Client: My starting design is a nanobody against a multidrug transporter from Clostridia, or possibly one domain of it.

The target sequence is: MSVADNVKEADWRLFRSRLPIWQEAYMERLNREYIALLSGTGSASEKFWELEKRMREDKRRGGVVMRMSRSDMELNLLSLLSDGVISIADLDGFSEELREKLAFVLWGRGDWDHGDS

The nanobody sequence is: QVQLVESGGGSVQAGGSLRLSCAASGYIDDNNAVGWFRQAPGKEREGVAALPVFVGLTYYADSVKGRFTVSLDNAKNTVYLQMNSLKPEDTALYYCAAPAEWRPGGLSPSVYDYWGQGTQVTVSA

The predicted pose of the binder on its target:
Amino acid sequence: MSVADNVKEADWRLFRSRLPIWQEAYMERLNREYIALLSGTGSASEKFWELEKRMREDKRRGGVVMRMSRSDMELNLLSLLSDGVISIADLDGFSEELREKLAFVLWGRGDWDHGDS
Amino acid sequence: QVQLVESGGGSVQAGGSLRLSCAASGYIDDNNAVGWFRQAPGKEREGVAALPVFVGLTYYADSVKGRFTVSLDNAKNTVYLQMNSLKPEDTALYYCAAPAEWRPGGLSPSVYDYWGQGTQVTVSA
Repeated sequence: MSVADNVKEADWRLFRSRLPIWQEAYMERLNREYIALLSGTGSASEKFWELEKRMREDKRRGGVVMRMSRSDMELNLLSLLSDGVISIADLDGFSEELREKLAFVLWGRGDWDHGDS
Repeated sequence: QVQLVESGGGSVQAGGSLRLSCAASGYIDDNNAVGWFRQAPGKEREGVAALPVFVGLTYYADSVKGRFTVSLDNAKNTVYLQMNSLKPEDTALYYCAAPAEWRPGGLSPSVYDYWGQGTQVTVSA
């Protein structure tokens, strides 16, 4: 029995509909970081090559590109949470079972209980 | 290997309609997207419409909103571009394209990896 067999159809549909929106918001944040990098101190050539390196690294994150697979949905959601692309609040509308599972995994790592600030 | 084949191009008078097809054998499933692009002589290729196959929303260039509609026939692995109220400025070679992996930016040619050969659309005044 595969992990895909345990993924609720409603959760999968919601994930697919929200992912592009989440990725666009994340890339907007990345763009602001790139603008700050280019506006900061340092030589023009140092900033140029640091930007190139940052973009090369960032474009590998799920907030920018993702292999879409039903069986990977939970791992992809965990990665998005860990990378700060989304928060637990962004999971409103997903099944309670899924939200509780993801919150438990992150709580076990201590990632989310350090408060809102 | 992804193979994209466009068809349905032709000549039509202004105000007319055409429906383009993009056969995307072995590629269309829950995880893919298809974009439509066009290129007029002497101009750069521009995005027209994009359909992330897994998402219920589509993207359209402002110049075609309300006139063009993209749709999917999953059973035939075919994406359609219905073009209504055609104008002479819609004259171009139309391409379909697909990314290797999903990423946003659906009307940007730079996010597409596979391209068809194109089908000509000519709209006379």

How does it sit on the target?

Consultant: All the structures and binding effects we discuss are inferred by computation, not observed. Numbering is sequential along each chain and follows no antibody scheme.

The site combines a helical stretch of the target, from W12 to M27, with a loop from V64 to M68. In the binder's CDR2, F54 rests against target R16 and M68, and V55 against S17 and P20. In CDR3, W102 bridges the two parts: it touches target P20 and M68, hydrogen-bonds to Q23, and makes a backbone-to-backbone hydrogen bond with M66. Binder E101 and R103 both lean on target V65, while P104 meets target Q23 and M27.

Client: What does the swap Y59F in CDR2 do?

Consultant: Its predicted effect is strongly negative. Binder Y59 has no stable contact with the target, yet removing its hydroxyl leaves the nanobody without a reliable placement. The hydroxyl may support the binder's own structure, but the interface contacts don't explain the result.

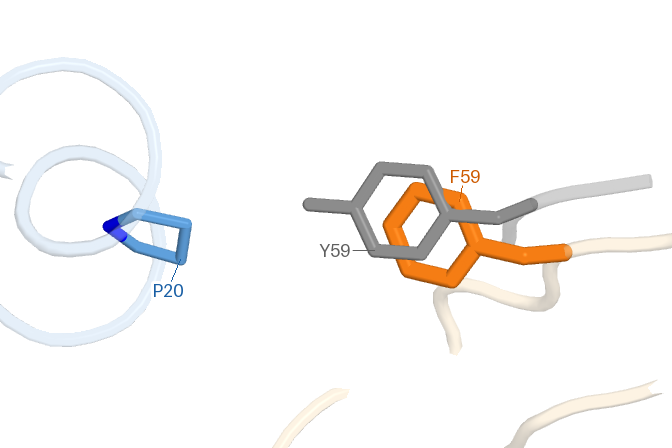
Y59F near target P20, with the old side chain in gray, the new one in orange and the target in blue. Each close-up shows one of several predicted models, with close polar atoms joined by dashes; a bond that most other predictions lack is treated as absent in the text.

Client: And F54N, in the same loop?

Consultant: This design also has a strongly negative predicted effect. The phenylalanine ring lies against target R16 and M68, whereas with asparagine no convincing binding arrangement emerges. A small polar amide probably cannot replace a broad ring against those long side chains.

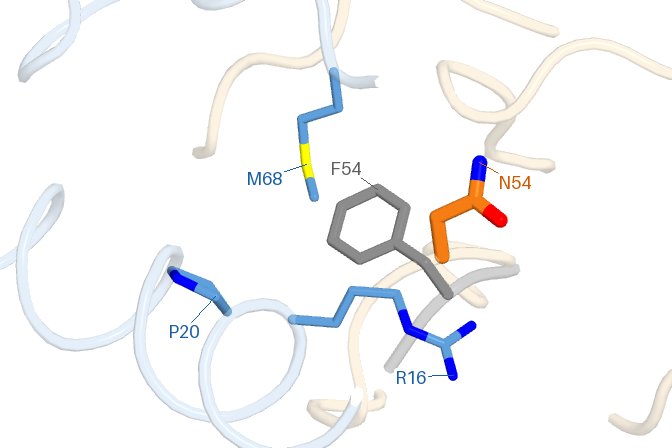
F54N with target R16, P20 and M68.

Client: How about P109T in CDR3?

Consultant: The predicted effect is positive, so P109T joins the parent sequence. Neither proline nor threonine holds a contact with the target here, but binder N31 in CDR1 now reaches target W12. Releasing proline's backbone restriction may let the loops settle differently, which would make the benefit indirect.

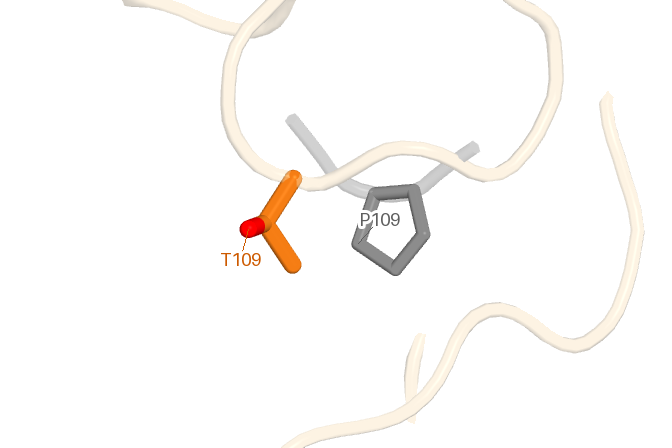
P109T, with no target residue close enough to be drawn.

Client: What happens with P104H, also in CDR3?

Consultant: Here the predicted effect is sharply negative. In the parent sequence, P104 sits against Q23 on the target helix, and with histidine the complex cannot be modelled with confidence. Proline's compact ring may both fit this spot and hold the loop near W102 in shape.

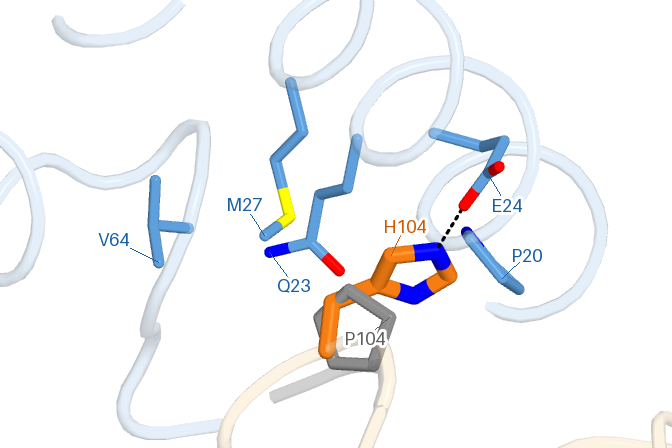
P104H with target P20, Q23, E24, M27 and V64.

Client: And P104R?

Consultant: Again the predicted effect is strongly negative. Proline's contact with target Q23 gives way to an uncertain placement of the whole binder. Arginine could in principle pair with the nearby target E24, but that possibility apparently does not make up for losing proline's shape.

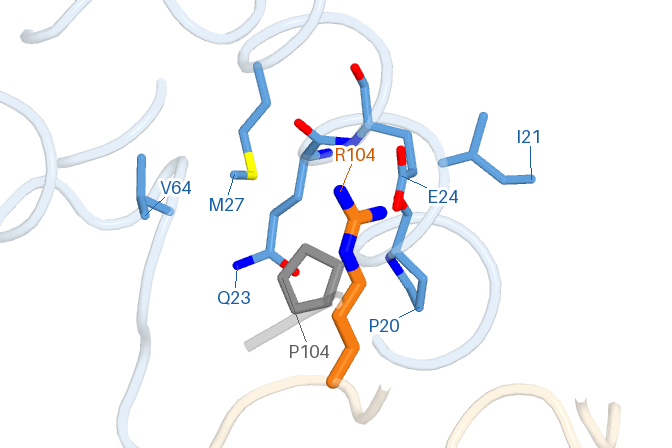
P104R laid onto the earlier design's pose, with target P20, I21, Q23, E24, M27 and V64.

Client: How does L57I in CDR2 compare?

Consultant: Its predicted effect is essentially neutral, and the parent sequence keeps L57. Leucine has no persistent target contact at this stage, and isoleucine only grazes target P20 and I21. Moving a hydrophobic branch at the edge of the site seems to change little.

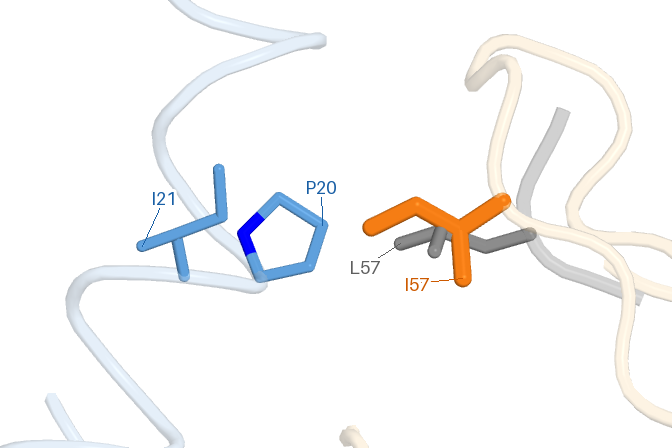
L57I with target P20 and I21.

Client: What about P99Q in CDR3?

Consultant: That swap has a positive predicted effect and is carried forward alongside P109T. Position 99 has no lasting contact with the target before or after, but binder W102 gains one with target L19. Glutamine allows more backbone freedom and may help the tryptophan settle against the helix.

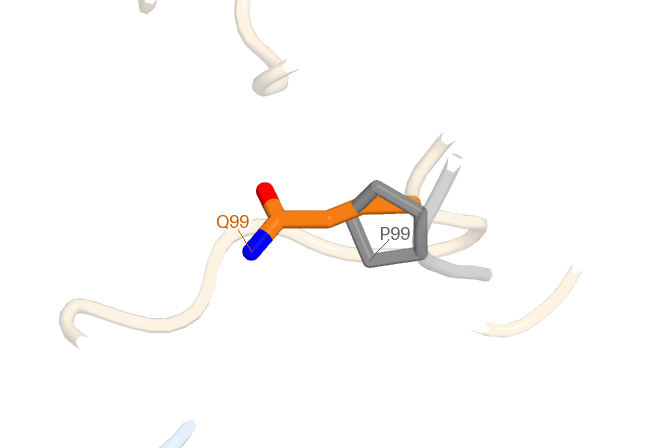
P99Q, with no target residue near enough to be shown.

Client: What does P104G do?

Consultant: The predicted effect is negative by a wide margin. Glycine loses proline's contact with target Q23, and binder W102 loses its new contact with L19. Having no side chain and a very flexible backbone, glycine probably loosens this part of the loop. Excess bulk therefore cannot be the whole explanation at position 104.

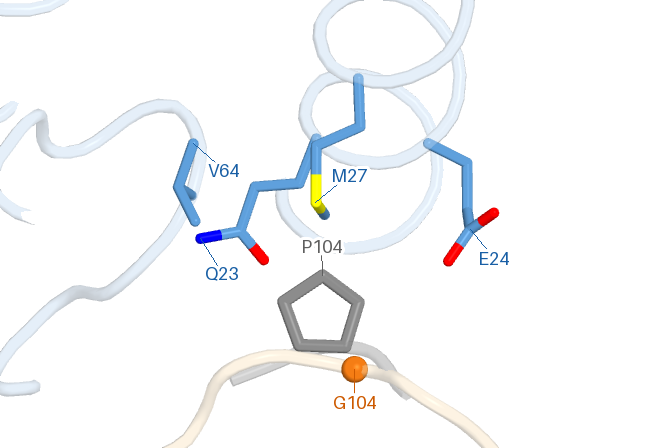
P104G with target Q23, E24, M27 and V64.

Client: And the neighbouring swap R103P?

Consultant: A large negative effect is predicted. Binder R103 lies against target V65, while the proline design has no dependable docking position. Proline removes a backbone NH and restricts the chain right beside W102, so it may disturb that residue's backbone pairing with target M66.

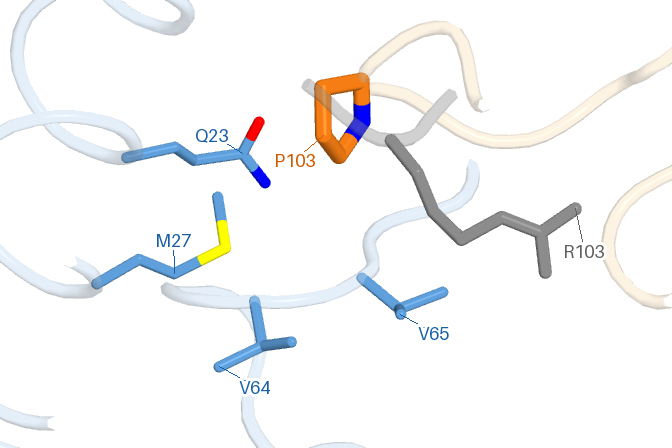
R103P with target Q23, M27, V64 and V65.

Client: Back in CDR2, how does F54R fare?

Consultant: Its predicted effect is negative. In the current parent sequence, F54 covers target R16 and P20, but arginine keeps only R16. It also puts a positive charge beside another. Together with F54N, this suggests that the spot prefers a nonpolar ring.

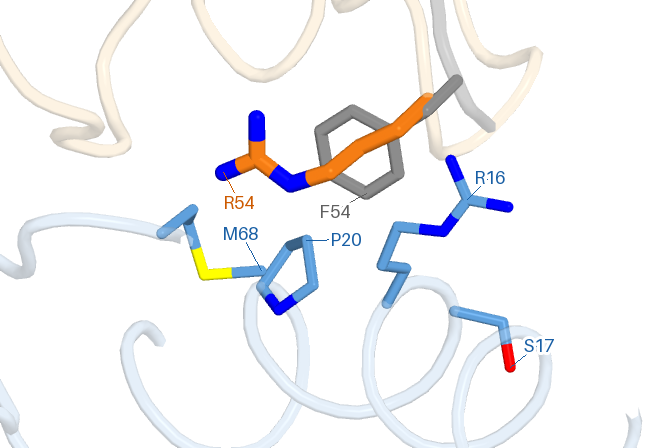
F54R with target R16, S17, P20 and M68.

Client: What about V55I next to it?

Consultant: The predicted effect is about neutral, so V55 stays. Valine by now only brushes target R16 and S17, while the larger isoleucine rests on P20. The extra carbon seems to relocate the contact without a net benefit.

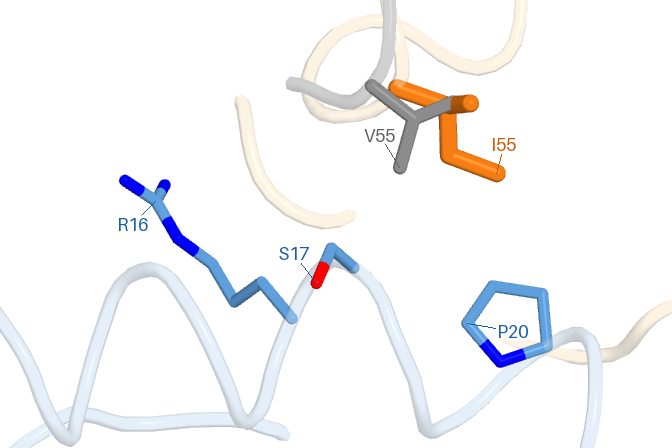
V55I with target R16, S17 and P20.

Client: What is the outcome for R103V?

Consultant: The predicted effect comes out negative. Valine still touches target V65, and elsewhere binder E101 gains target R67 and P104 gains M27, so the contacts don't account for the decline. Arginine's length or charge may matter, or valine's branching close to the backbone may suit the loop poorly.

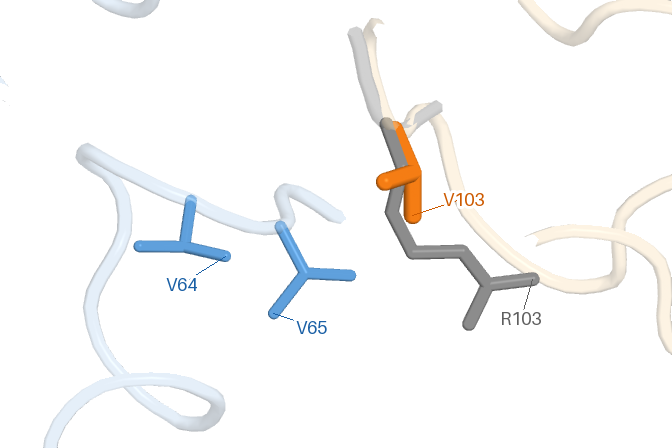
R103V with target V64 and V65.

Client: How does N31K in CDR1 turn out?

Consultant: This design has a negative predicted effect. In the parent sequence, N31 touches target W12 and M68 and hydrogen-bonds to R16. Lysine keeps W12 and M68 but loses the hydrogen bond. Asparagine's side-chain oxygen can accept a bond from arginine, whereas lysine offers a like charge, which plausibly explains the difference.

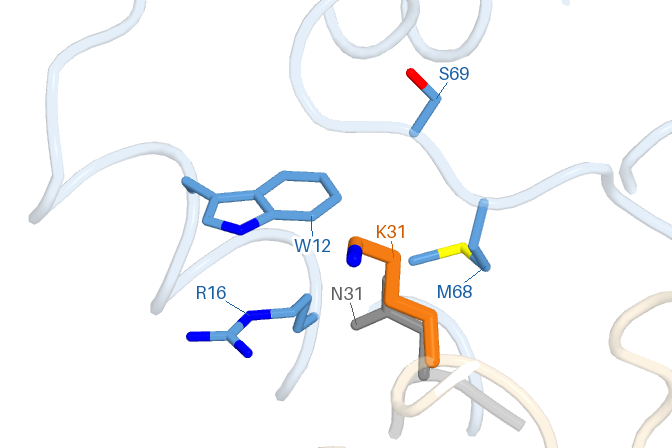
N31K with target W12, R16, M68 and S69.

Client: What about P104Y in CDR3?

Consultant: The predicted effect is strongly negative. Where proline meets target Q23, tyrosine spreads across P20, Q23, E24 and M27, hydrogen-bonds to E24, and pairs its backbone with that of V64. Those additions don't explain the outcome. As with histidine, arginine and glycine, the likely cost is losing proline's control of the loop, and a richer set of contacts need not mean a better design.

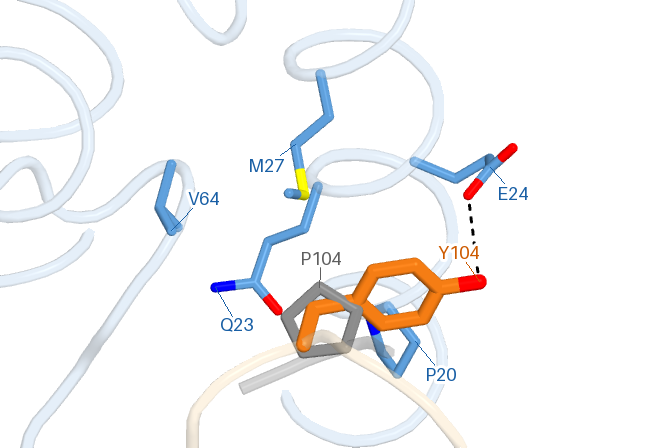
P104Y with target P20, Q23, E24, M27 and V64.

Client: And R103K?

Consultant: A roughly neutral effect is predicted, and the parent sequence retains R103. Lysine lies against target V65 as arginine does. Since valine also keeps that contact yet fares worse, a long, flexible, positively charged side chain appears to be what suits this position.

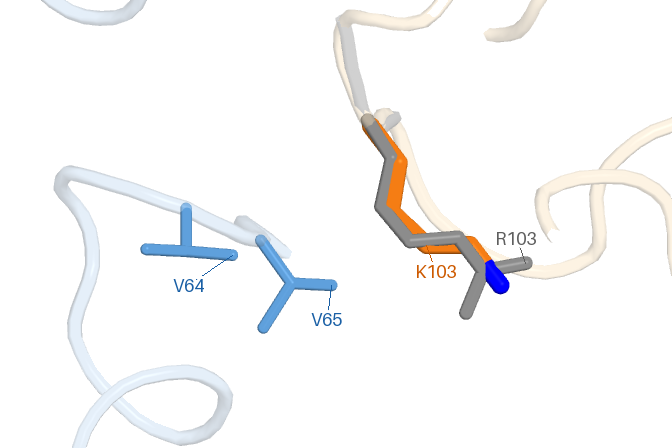
R103K with target V64 and V65.

Client: What does P52M in CDR2 do?

Consultant: Its predicted effect is positive, and it enters the parent sequence. Proline has no consistent target contact, while methionine lightly touches target P20 and M68. Nearby, binder V55 now settles against target S17, and L57 against P20. A flexible hydrophobic side chain suits those nonpolar neighbours, though the benefit may come as much from letting CDR2 lie better along the helix.

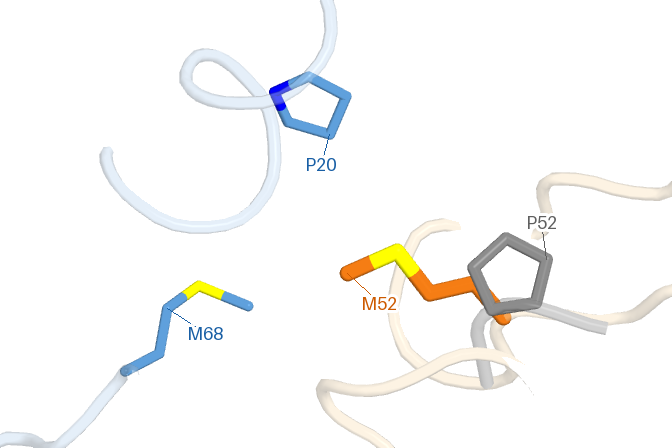
P52M with target P20 and M68.

Client: Which design is best overall?

Consultant: The one carrying P52M+P99Q+P109T. Relative to the starting design, the predicted effect is strongly positive, and the interface is modelled with confidence.

Its sequence is: QVQLVESGGGSVQAGGSLRLSCAASGYIDDNNAVGWFRQAPGKEREGVAALMVFVGLTYYADSVKGRFTVSLDNAKNTVYLQMNSLKPEDTALYYCAAQAEWRPGGLSTSVYDYWGQGTQVTVSA

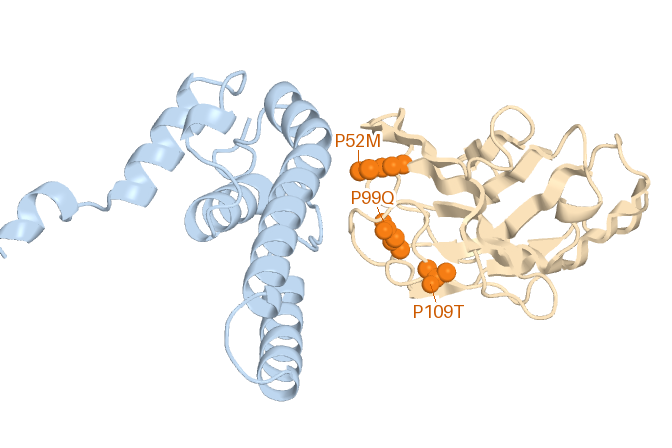
The whole final complex, with the target in pale blue, the binder in pale orange and the side chains changed by P52M+P99Q+P109T as orange spheres.

Client: So what does this target want from a binder?

Consultant: The predictions favor a CDR3 that spans the target's helix and loop. Binder W102 is central, lying against target L19, P20 and M68, hydrogen-bonding to Q23 and pairing backbones with M66. E101 flanks it against target V65 and R67. Neither binder residue is swapped in any design, so the case for them rests on contacts alone. Beside them, the predictions favor arginine or lysine at 103 against target V65, and proline at 104 against Q23.

Around target R16, they favor a hydrogen-bonding asparagine at binder position 31 and an aromatic ring at 54, which in the final design also reaches target R13. Aliphatic residues at 55 and 57 line the helix, with isoleucine tolerated at either in the designs tried. Methionine at 52, glutamine at 99 and threonine at 109 are each preferred to proline, probably because they help other residues meet the target.

The predictions argue against positive charge at binder positions 31 or 54, asparagine at 54, valine or proline at 103, removing the Y59 hydroxyl, and replacing P104. Each proline needs judging in its own setting: the one resting on the target helix is predicted to be worth keeping, while those tried outside the direct contacts are better exchanged.